# Pairing a minibinder with the strand edge of a PsbP-domain protein

An exposed β-strand edge poses a double chemical problem. Its backbone amides and carbonyls need hydrogen-bond partners in the right register, while the surrounding side chains, some oily and some charged, need a complementary surface. The target here, a PsbP C-terminal domain-containing protein from an unclassified Sphingopyxis, presented such an edge between helices.

Target sequence: MLLRELANGFQWPLASTSLFEVGKVEPDKMSGHDAVRFTFTYAVEGDQLPRKGIAKAAVVKGQLYLVSFVAPSIHYFDRDAAKVNKLLDTLKI

Starting binder, 65 residues: MSLKEKAKKIMNQILEELKEEGLGPDFEIYIYVKDLNKKGKAYAVRIKRKGKKIIEFEEEEIPYV

This is the structural model for those sequences.
């Protein structure tokens, strides 16, 4: 159901990745709708430095909306995380 | 509004926010919109920065799943 649809949504950006792991999953809101917020990590083939992401997803009127942000986990993810959370919190759908 | 138009609306909101509150030199933002009631209809947009000040974006209709 939702997990399958989220996995399908990631198949394009993660096609050449490995070591994909989902971190914390929490309830949240997106444009006032019930949503889930989660973190994840993975490695890019040929690049052994891990990447970290945060995503928010909601189903509204039978449509799945998934928005995610990814950056290198060392330094860059933590630098931008607060700005990204603000951006995700202000999205309108 | 089509899935493409919905995905682009979100893309444009993010691009506007990035003008005011920039992000670092290495990131990717991925937007995916799918109609759960119709097989094989989804739309995705990537906003990607790689290196210094290059921001690239891609649009793609995602095949059937």
């Amino acid at each position: 159901m939702l997990l399958r649809e989220l996995a399908n949504g990631f198949q394009w950006p993660l096609a050449s990745t490995s070591l994909f792991e989902v971190g914390k999953v929490e309830p949240d809101k997106m444009s006032g709708h019930d949503a889930v917020r989660f973190t994840f990590t993975y490695a890019v083939e040929g690049d052994q430095l891990p990447r970290k992401g945060i995503a928010k997803a909601a189903v509204v009127k039978g449509q799945l909306y998934l928005v995610s942000f990814v950056a290198p986990s060392i330094h860059y993810f933590d630098r931008d995380a607060a700005k990204v959370n603000k951006l995700l919190d202000t999205l309108k759908i | 509004m089509s899935l493409k138009e919905k995905a682009k609306k979100i893309m444009n909101q993010i691009l506007e926010e990035l003008k005011e509150e920039g992000l670092g030199p290495d990131f990717e933002i991925y937007i995916y919109v799918k109609d759960l009631n119709k097989k094989g209809k989804a739309y995705a947009v990537r906003i990607k920065r790689k290196g210094k000040k290059i921001i690239e974006f891609e649009e793609e209709e995602i095949p059937y799943v």

All structures and outcomes described here were computed, and none has been tested by experiment.

The binder's first strand paired with target L64, L66, S68 and V70, and its helix lay against target Y65, L87, L91 and I93. Each variant was made from the baseline, the best design up to that point, and compared with it. Mutations always refer to the binder.

## The paired strand and its flanking loops

The first mutation, E28R, reversed the charge of a strand residue whose backbone was hydrogen-bonded to target V70. The prediction was that engagement would be preserved, and the baseline stayed. Arginine kept the bond and added side-chain contact with V70. Because the pairing ran through the main chain, charge probably mattered little here.

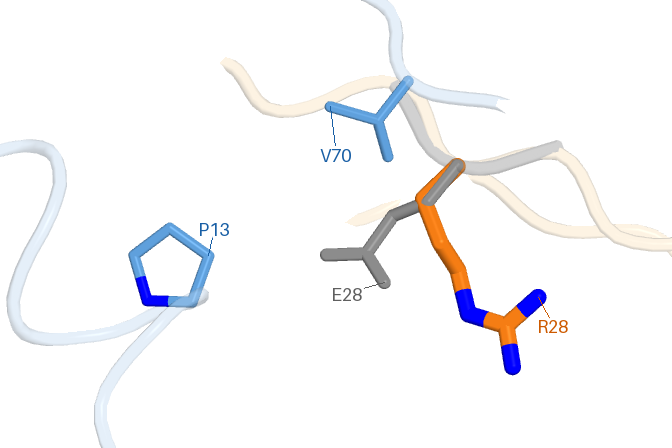
E28R near target P13 and V70, with the old side chain in gray, the new one in orange and target residues in blue. Here and below, any dashes link polar atoms that lie close in one sampled model; only those that persist from model to model count as bonds in the text.

In D26N+Y32I+K34M+V65N, binder D26 had formed a salt bridge with target R51, Y32 had rested on target G9, L64 and L66, K34 had paired with target E5, and V65 had grazed target N8. With these mutations in place, the target was predicted to be engaged about as well as by the baseline. Both salt bridges disappeared, but binder I32 and M34 kept their backbone bonds to target L66 and L64. The ion pairs thus seemed dispensable, though new contacts may have compensated.

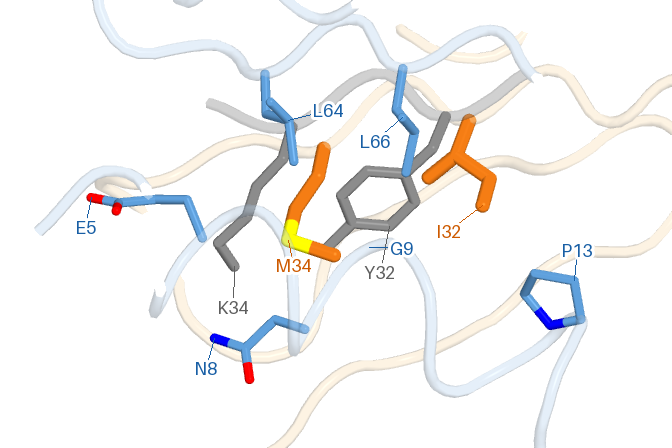
Y32I and K34M with target E5, N8, G9, P13, L64 and L66.

L23K+G24I+D26E+L36P altered the loops at both ends of the strand. Binder L23 had lain against target F69, D80, K83 and V84, G24 had hydrogen-bonded to target D80, and D26 had paired with target R51. Binder L36 had covered target V59 and L64 while bonding to the backbone of G62. The variant showed poorer predicted binding and was dropped. Lysine gave up the leucine's hydrophobic packing, and proline, which has no amide hydrogen, lost the G62 bond and the contacts with V59 and L64. Either loop could have been responsible.

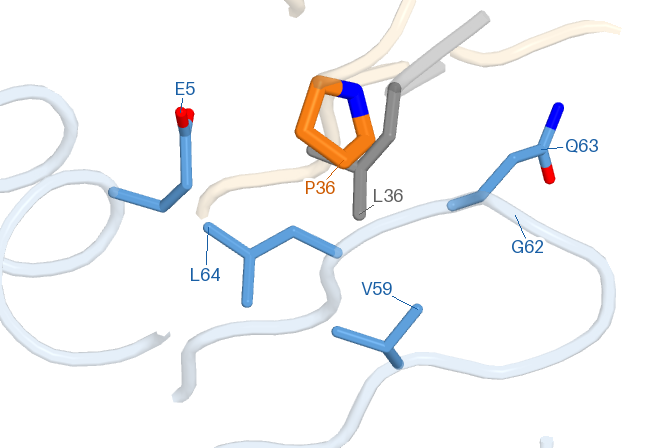
L36P with target E5, V59, G62, Q63 and L64.

## The helix and the strand ends

I14V shortened a helix residue that touched target L87 and L91. Engagement was expected to be preserved. Valine still reached L87, and binder Q13 now touched L91, which may have offset the missing carbon.

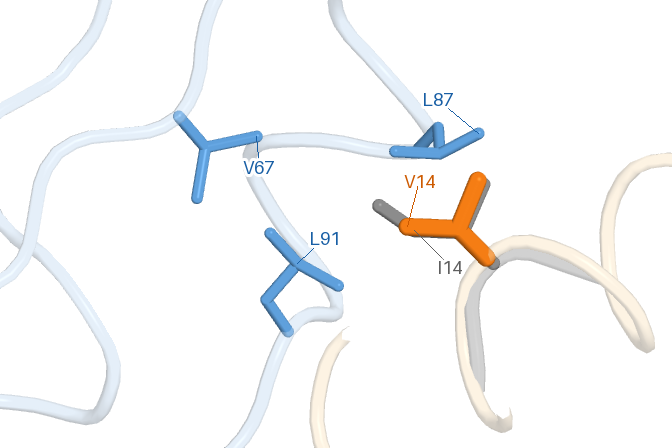
I14V with target V67, L87 and L91.

L36T placed a small polar side chain where leucine had contacted target E5, V59, G62 and L64. In the model, this variant engaged the target as well as the baseline did. Threonine retained V59, L64 and the backbone bond to G62, and added a side-chain hydrogen bond to the G62 backbone. Its methyl and hydroxyl groups apparently suited a spot with both nonpolar and polar partners.

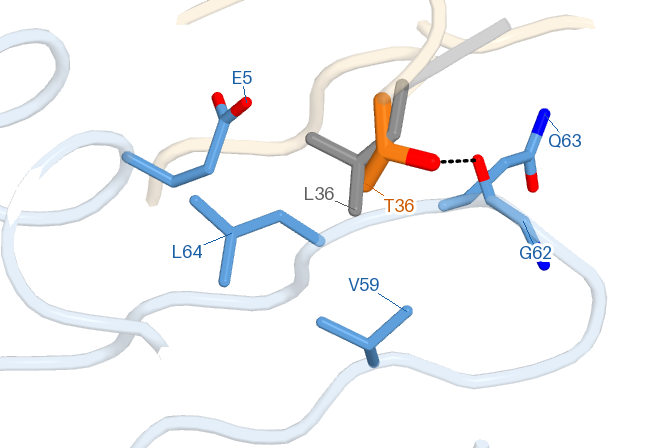
L36T with target E5, V59, G62, Q63 and L64.

F27E exchanged an aromatic ring, which had leaned on target F69, for a carboxylate. The variant showed better predicted binding and became the baseline. Glutamate still touched F69, reached target A71 and D80, and formed a salt bridge with target R79. Its methylenes could plausibly cover nonpolar surface while its charged tip reached the polar rim, despite the like charge of D80 nearby. Binder E21 also switched its salt bridge from target K86 to K83.

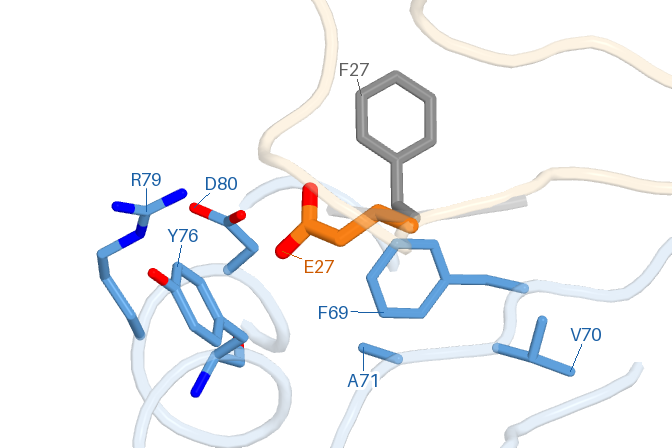
F27E with target F69, V70, A71, Y76, R79 and D80.

## Side chains across the sheet and its surroundings

D26G+Y32F+R46W+Y64D changed binder D26, which now touched target P72; Y32, on target N8, G9, L64 and L66; R46, on target W12 and P13; and Y64, which had no lasting contact. Engagement was predicted to hold, and the baseline stayed. Phenylalanine kept most of the tyrosine's partners, and tryptophan occupied the same patch as arginine. Neither the hydroxyl nor the positive charge appeared essential.

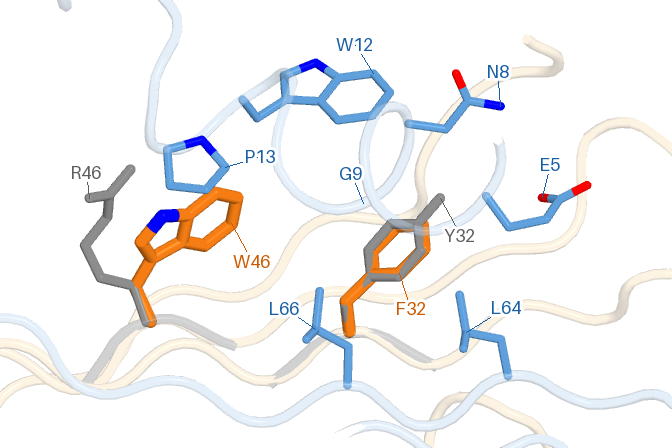
Y32F and R46W with target E5, N8, G9, W12, P13, L64 and L66.

In Q13T+E27D+E28M+A44Y, binder Q13 had hydrogen-bonded to the backbone of target K92, E27 had spanned target F69, A71, R79 and D80, E28 had paired with target V70, and A44 had touched target W12. With this set in place, modelled engagement was worse than the baseline's. Threonine lost the K92 bond, and aspartate lost A71 and R79 while remaining close to D80. Methionine kept the strand pairing, and tyrosine met target P13. Shortening the two polar side chains was a plausible cause, but neither change was isolated.

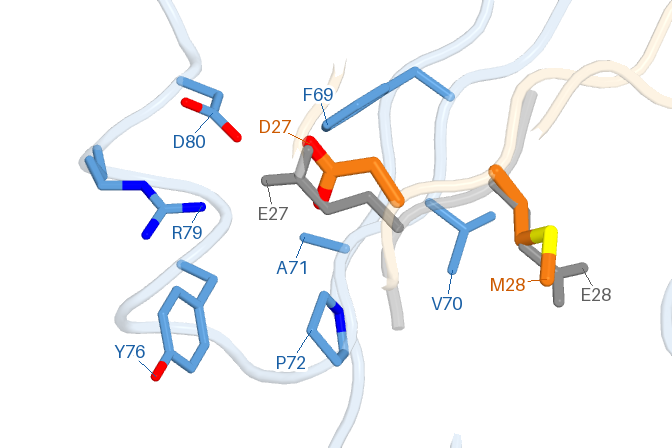
E27D and E28M with target F69, V70, A71, P72, Y76, R79 and D80.

D26G alone removed the side chain that touched target P72. Predicted binding was essentially unchanged. Glycine only brushed target V70, A71 and P72, suggesting that the aspartate had contributed little.

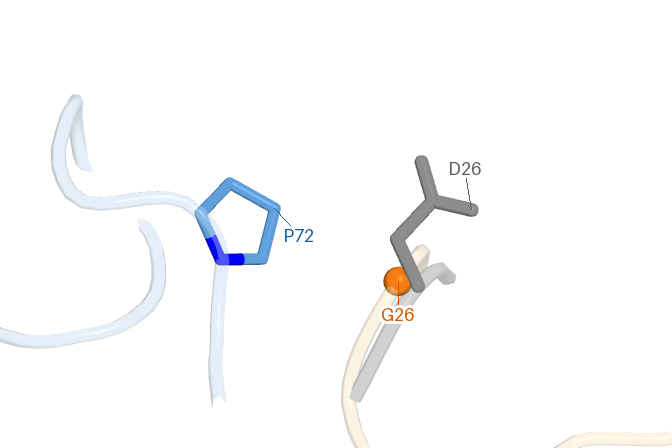
D26G beside target P72.

Y32I+K34V+N37D+Y64I replaced the binder ring lying over target G9, L64 and L66, the lysine paired with target E5, an asparagine skimming target K61 and G62, and a tyrosine without a steady partner. The calculation indicated preserved engagement, so the baseline again stayed. Both isoleucines reached target F10, and valine settled against target L64 in place of the salt bridge. The strand's backbone bonds survived, as might be expected of β-branched residues, which favor extended conformations.

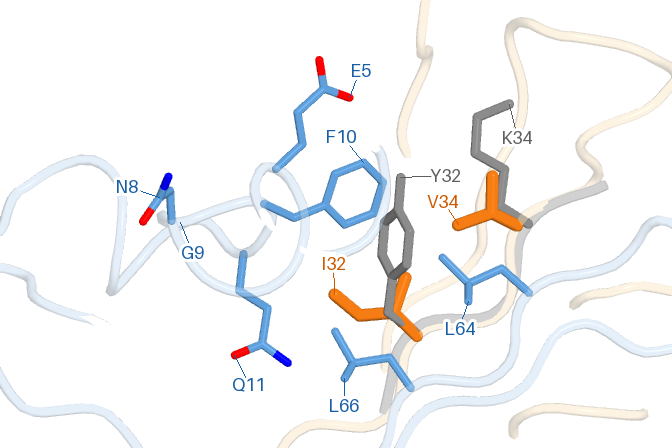
Y32I and K34V with target E5, N8, G9, F10, Q11, L64 and L66.

E17A+D26G+K34V+K50D involved binder E17, which lay on target L87; D26, on target P72; K34, paired with target E5; and K50, which had no stable contact. The target was predicted to be engaged better than by the baseline, and all four mutations were carried forward. Alanine still touched L87, valine met target L64, and binder Y32 shifted onto target L6 and F10. Closer nonpolar packing may have helped, as might alanine's preference for helices. No single mutation could be credited, however: D26G had been neutral alone, and K34V had appeared in a neutral combination.

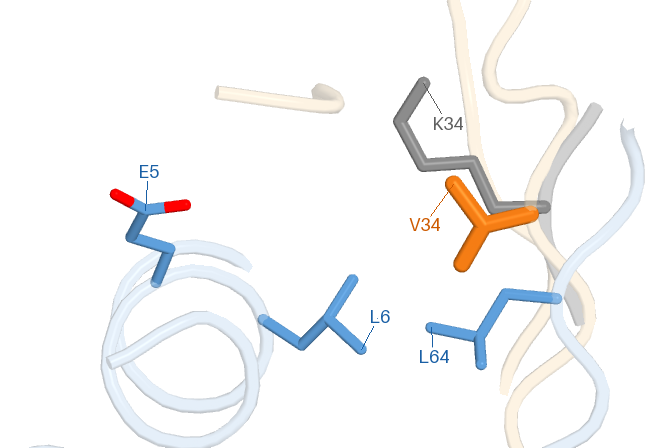
K34V with target E5, L6 and L64.

## The rim of the interface

L36H introduced an imidazole where leucine touched target V59, G62 and L64. The variant showed poorer predicted binding and was set aside. Histidine kept the G62 backbone bond and gained a hydrogen bond to target E5, but left V59 and L64. Since the tolerated threonine had kept both, covering this nonpolar pair probably mattered more than the added polar contact.

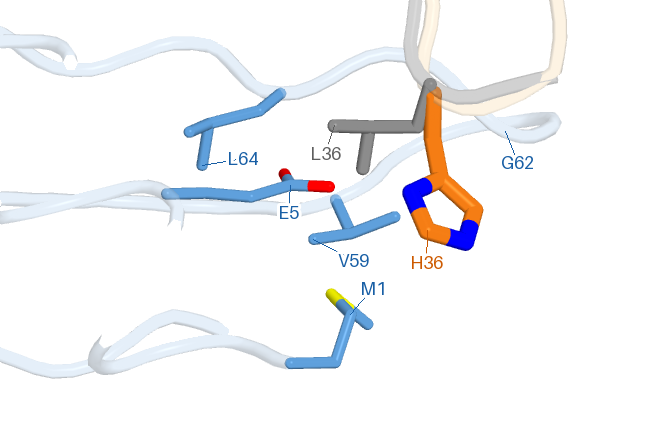
L36H with target M1, E5, V59, G62 and L64.

Q13E+E21K+V33R+E60R changed the charge at each of its sites. Binder Q13 had bonded to the backbone of target K92, E21 had paired with target K83, V33 had rested on target Y65, and E60 had no steady partner. Engagement was predicted to be severely impaired. The K92 bond and K83 salt bridge both vanished. Binder R33 contacted target Q63 and Y65, while binder K6 lost its hold on those same residues, perhaps displaced by the arginine. Any of these losses could have weakened the helix's seating, and their shares could not be separated.

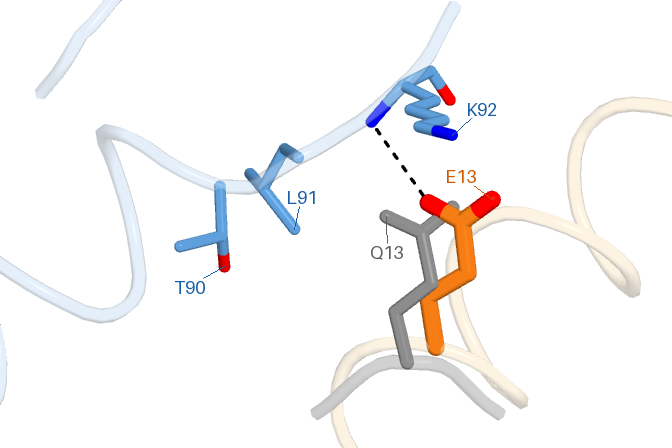
Q13E with target T90, L91 and K92.

## The loop leading into the first strand

E27P replaced the glutamate lying against target F69, A71 and D80, whose salt bridge to R79 was absent from the current baseline. With proline in place, modelled engagement was far worse. The new residue made only glancing contact with target V70, A71 and D80, and farther away binder Y32 lost target L6 and F10. The rigid ring probably both lacked reach and distorted the entry into the paired strand.

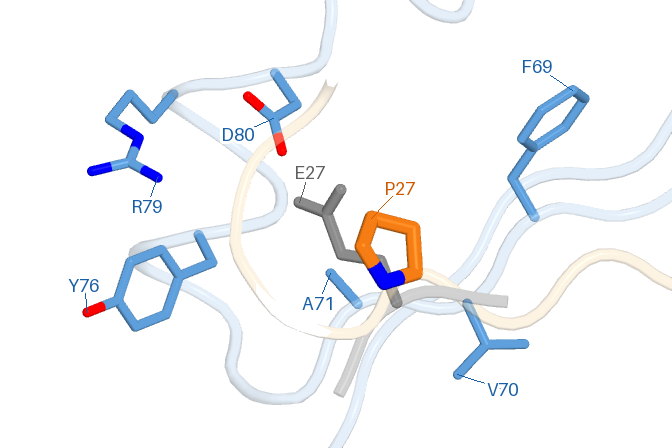
E27P with target F69, V70, A71, Y76, R79 and D80.

E27D+A44V+I62A+P63N shortened the same glutamate and changed binder A44, now without steady contact; I62, on target F10; and P63, which grazed target G9. This variant showed poorer predicted binding. Aspartate again lost target A71 while staying near the charge of D80. Alanine let go of F10, although valine gained target W12. Reduced packing at either shortened position could have accounted for the decline.

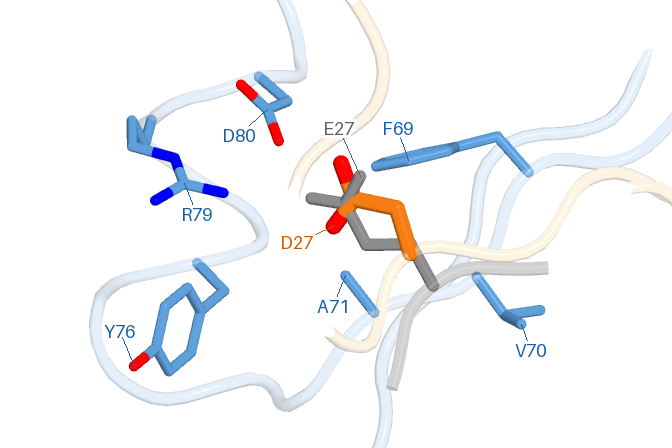
E27D with target F69, V70, A71, Y76, R79 and D80.

G24N added a side chain to a loop residue that had only skirted target R79 and D80. Engagement was expected to be impaired. Asparagine touched target Y76 and hydrogen-bonded to D80, gains that did not explain the result, although binder E27 lost target A71. The loop may have needed a conformation most accessible to glycine, consistent with the earlier decline of the variant containing G24I.

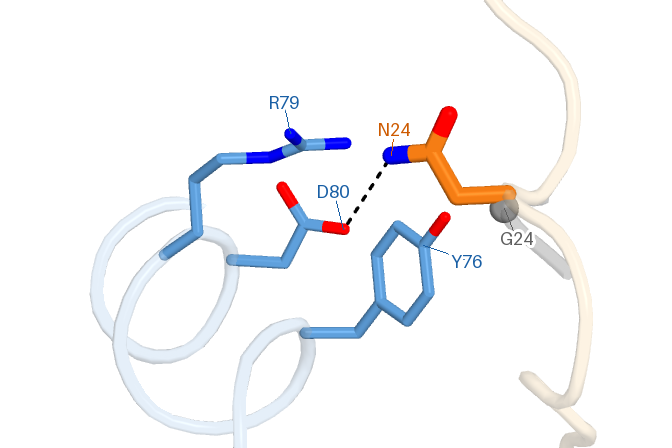
G24N with target Y76, R79 and D80.

In I10V+P25L+E27D+N37R, binder I10 had nestled among target V67, L91 and I93, P25 had lain on target Y76, E27 had touched target F69, A71 and D80, and N37 had skimmed target K61 and G62. The target was predicted to be engaged less well than by the baseline. Valine kept only L91, leucine left Y76, and aspartate once more missed A71. Every variant containing E27D had fared worse, but always alongside other plausible causes.

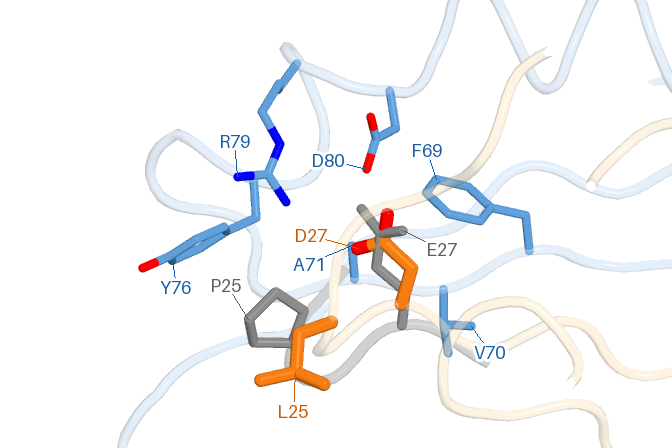
E27D and P25L with target F69, V70, A71, Y76, R79 and D80.

E27F restored the original ring in place of the glutamate on target F69, A71 and D80. The variant showed poorer predicted binding, and the baseline stayed. Phenylalanine touched a broader surface, including target Y76, F77 and V84, while binder I14 moved from target L87 to F69. The ring may have shifted the helix unfavorably, but the contacts offered no clear explanation. The result did agree with the earlier predicted gain from F27E.

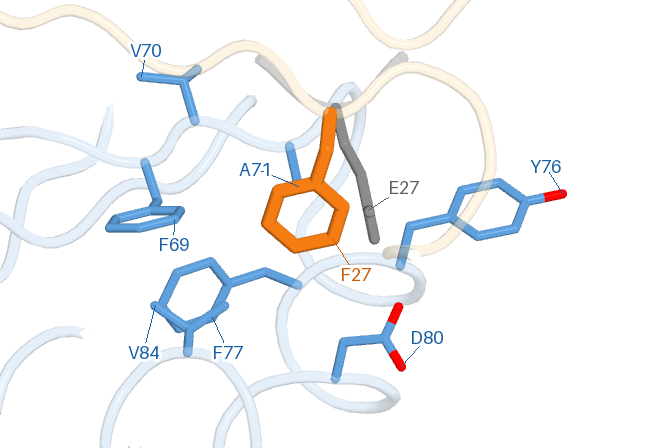
E27F with target F69, V70, A71, Y76, F77, D80 and V84.

## The resulting design

The best design carried E17A+D26G+F27E+K34V+K50D. It was predicted to bind better than the start, and its interface was modelled with confidence.

Final binder: MSLKEKAKKIMNQILEALKEEGLGPGEEIYIYVVDLNKKGKAYAVRIKRDGKKIIEFEEEEIPYV

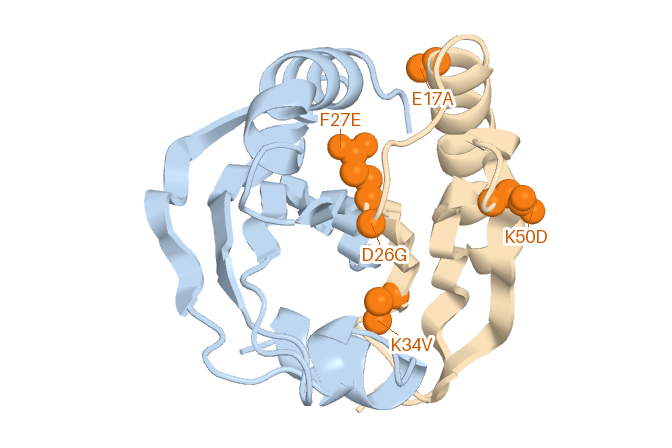
The final complex, with the target in pale blue, the binder in pale orange and side chains that differ from the start as orange spheres.

## What the target wants from a binder

The predictions favored a strand whose backbone, at binder positions 28, 30, 32 and 34, paired with target V70, S68, L66 and L64. Side chains there had some freedom: position 28 accepted either charge, position 32 accepted aromatic or branched nonpolar residues, and valine served at position 34 without a salt bridge.

The flanking loops were more selective. At binder position 27, beside target F69, A71 and D80, the predictions preferred glutamate to phenylalanine, strongly disfavored proline and cast suspicion on aspartate. They favored glycine at position 24, and leucine or threonine at position 36, able to cover target V59 and L64 while bonding to G62. Histidine there was disfavored, as was a combination containing proline.

On the helix side, the favored designs kept nonpolar residues at binder positions 10 and 14 against target V67, L87, L91 and I93. They also kept binder K6 at target Q63 and Y65, Q13 at the backbone of target K92, and E21 opposite target K83, though these contacts were not tested singly. Overall, the predictions argued against disturbing those polar partners together, and against accepting a new hydrogen bond at the cost of existing packing.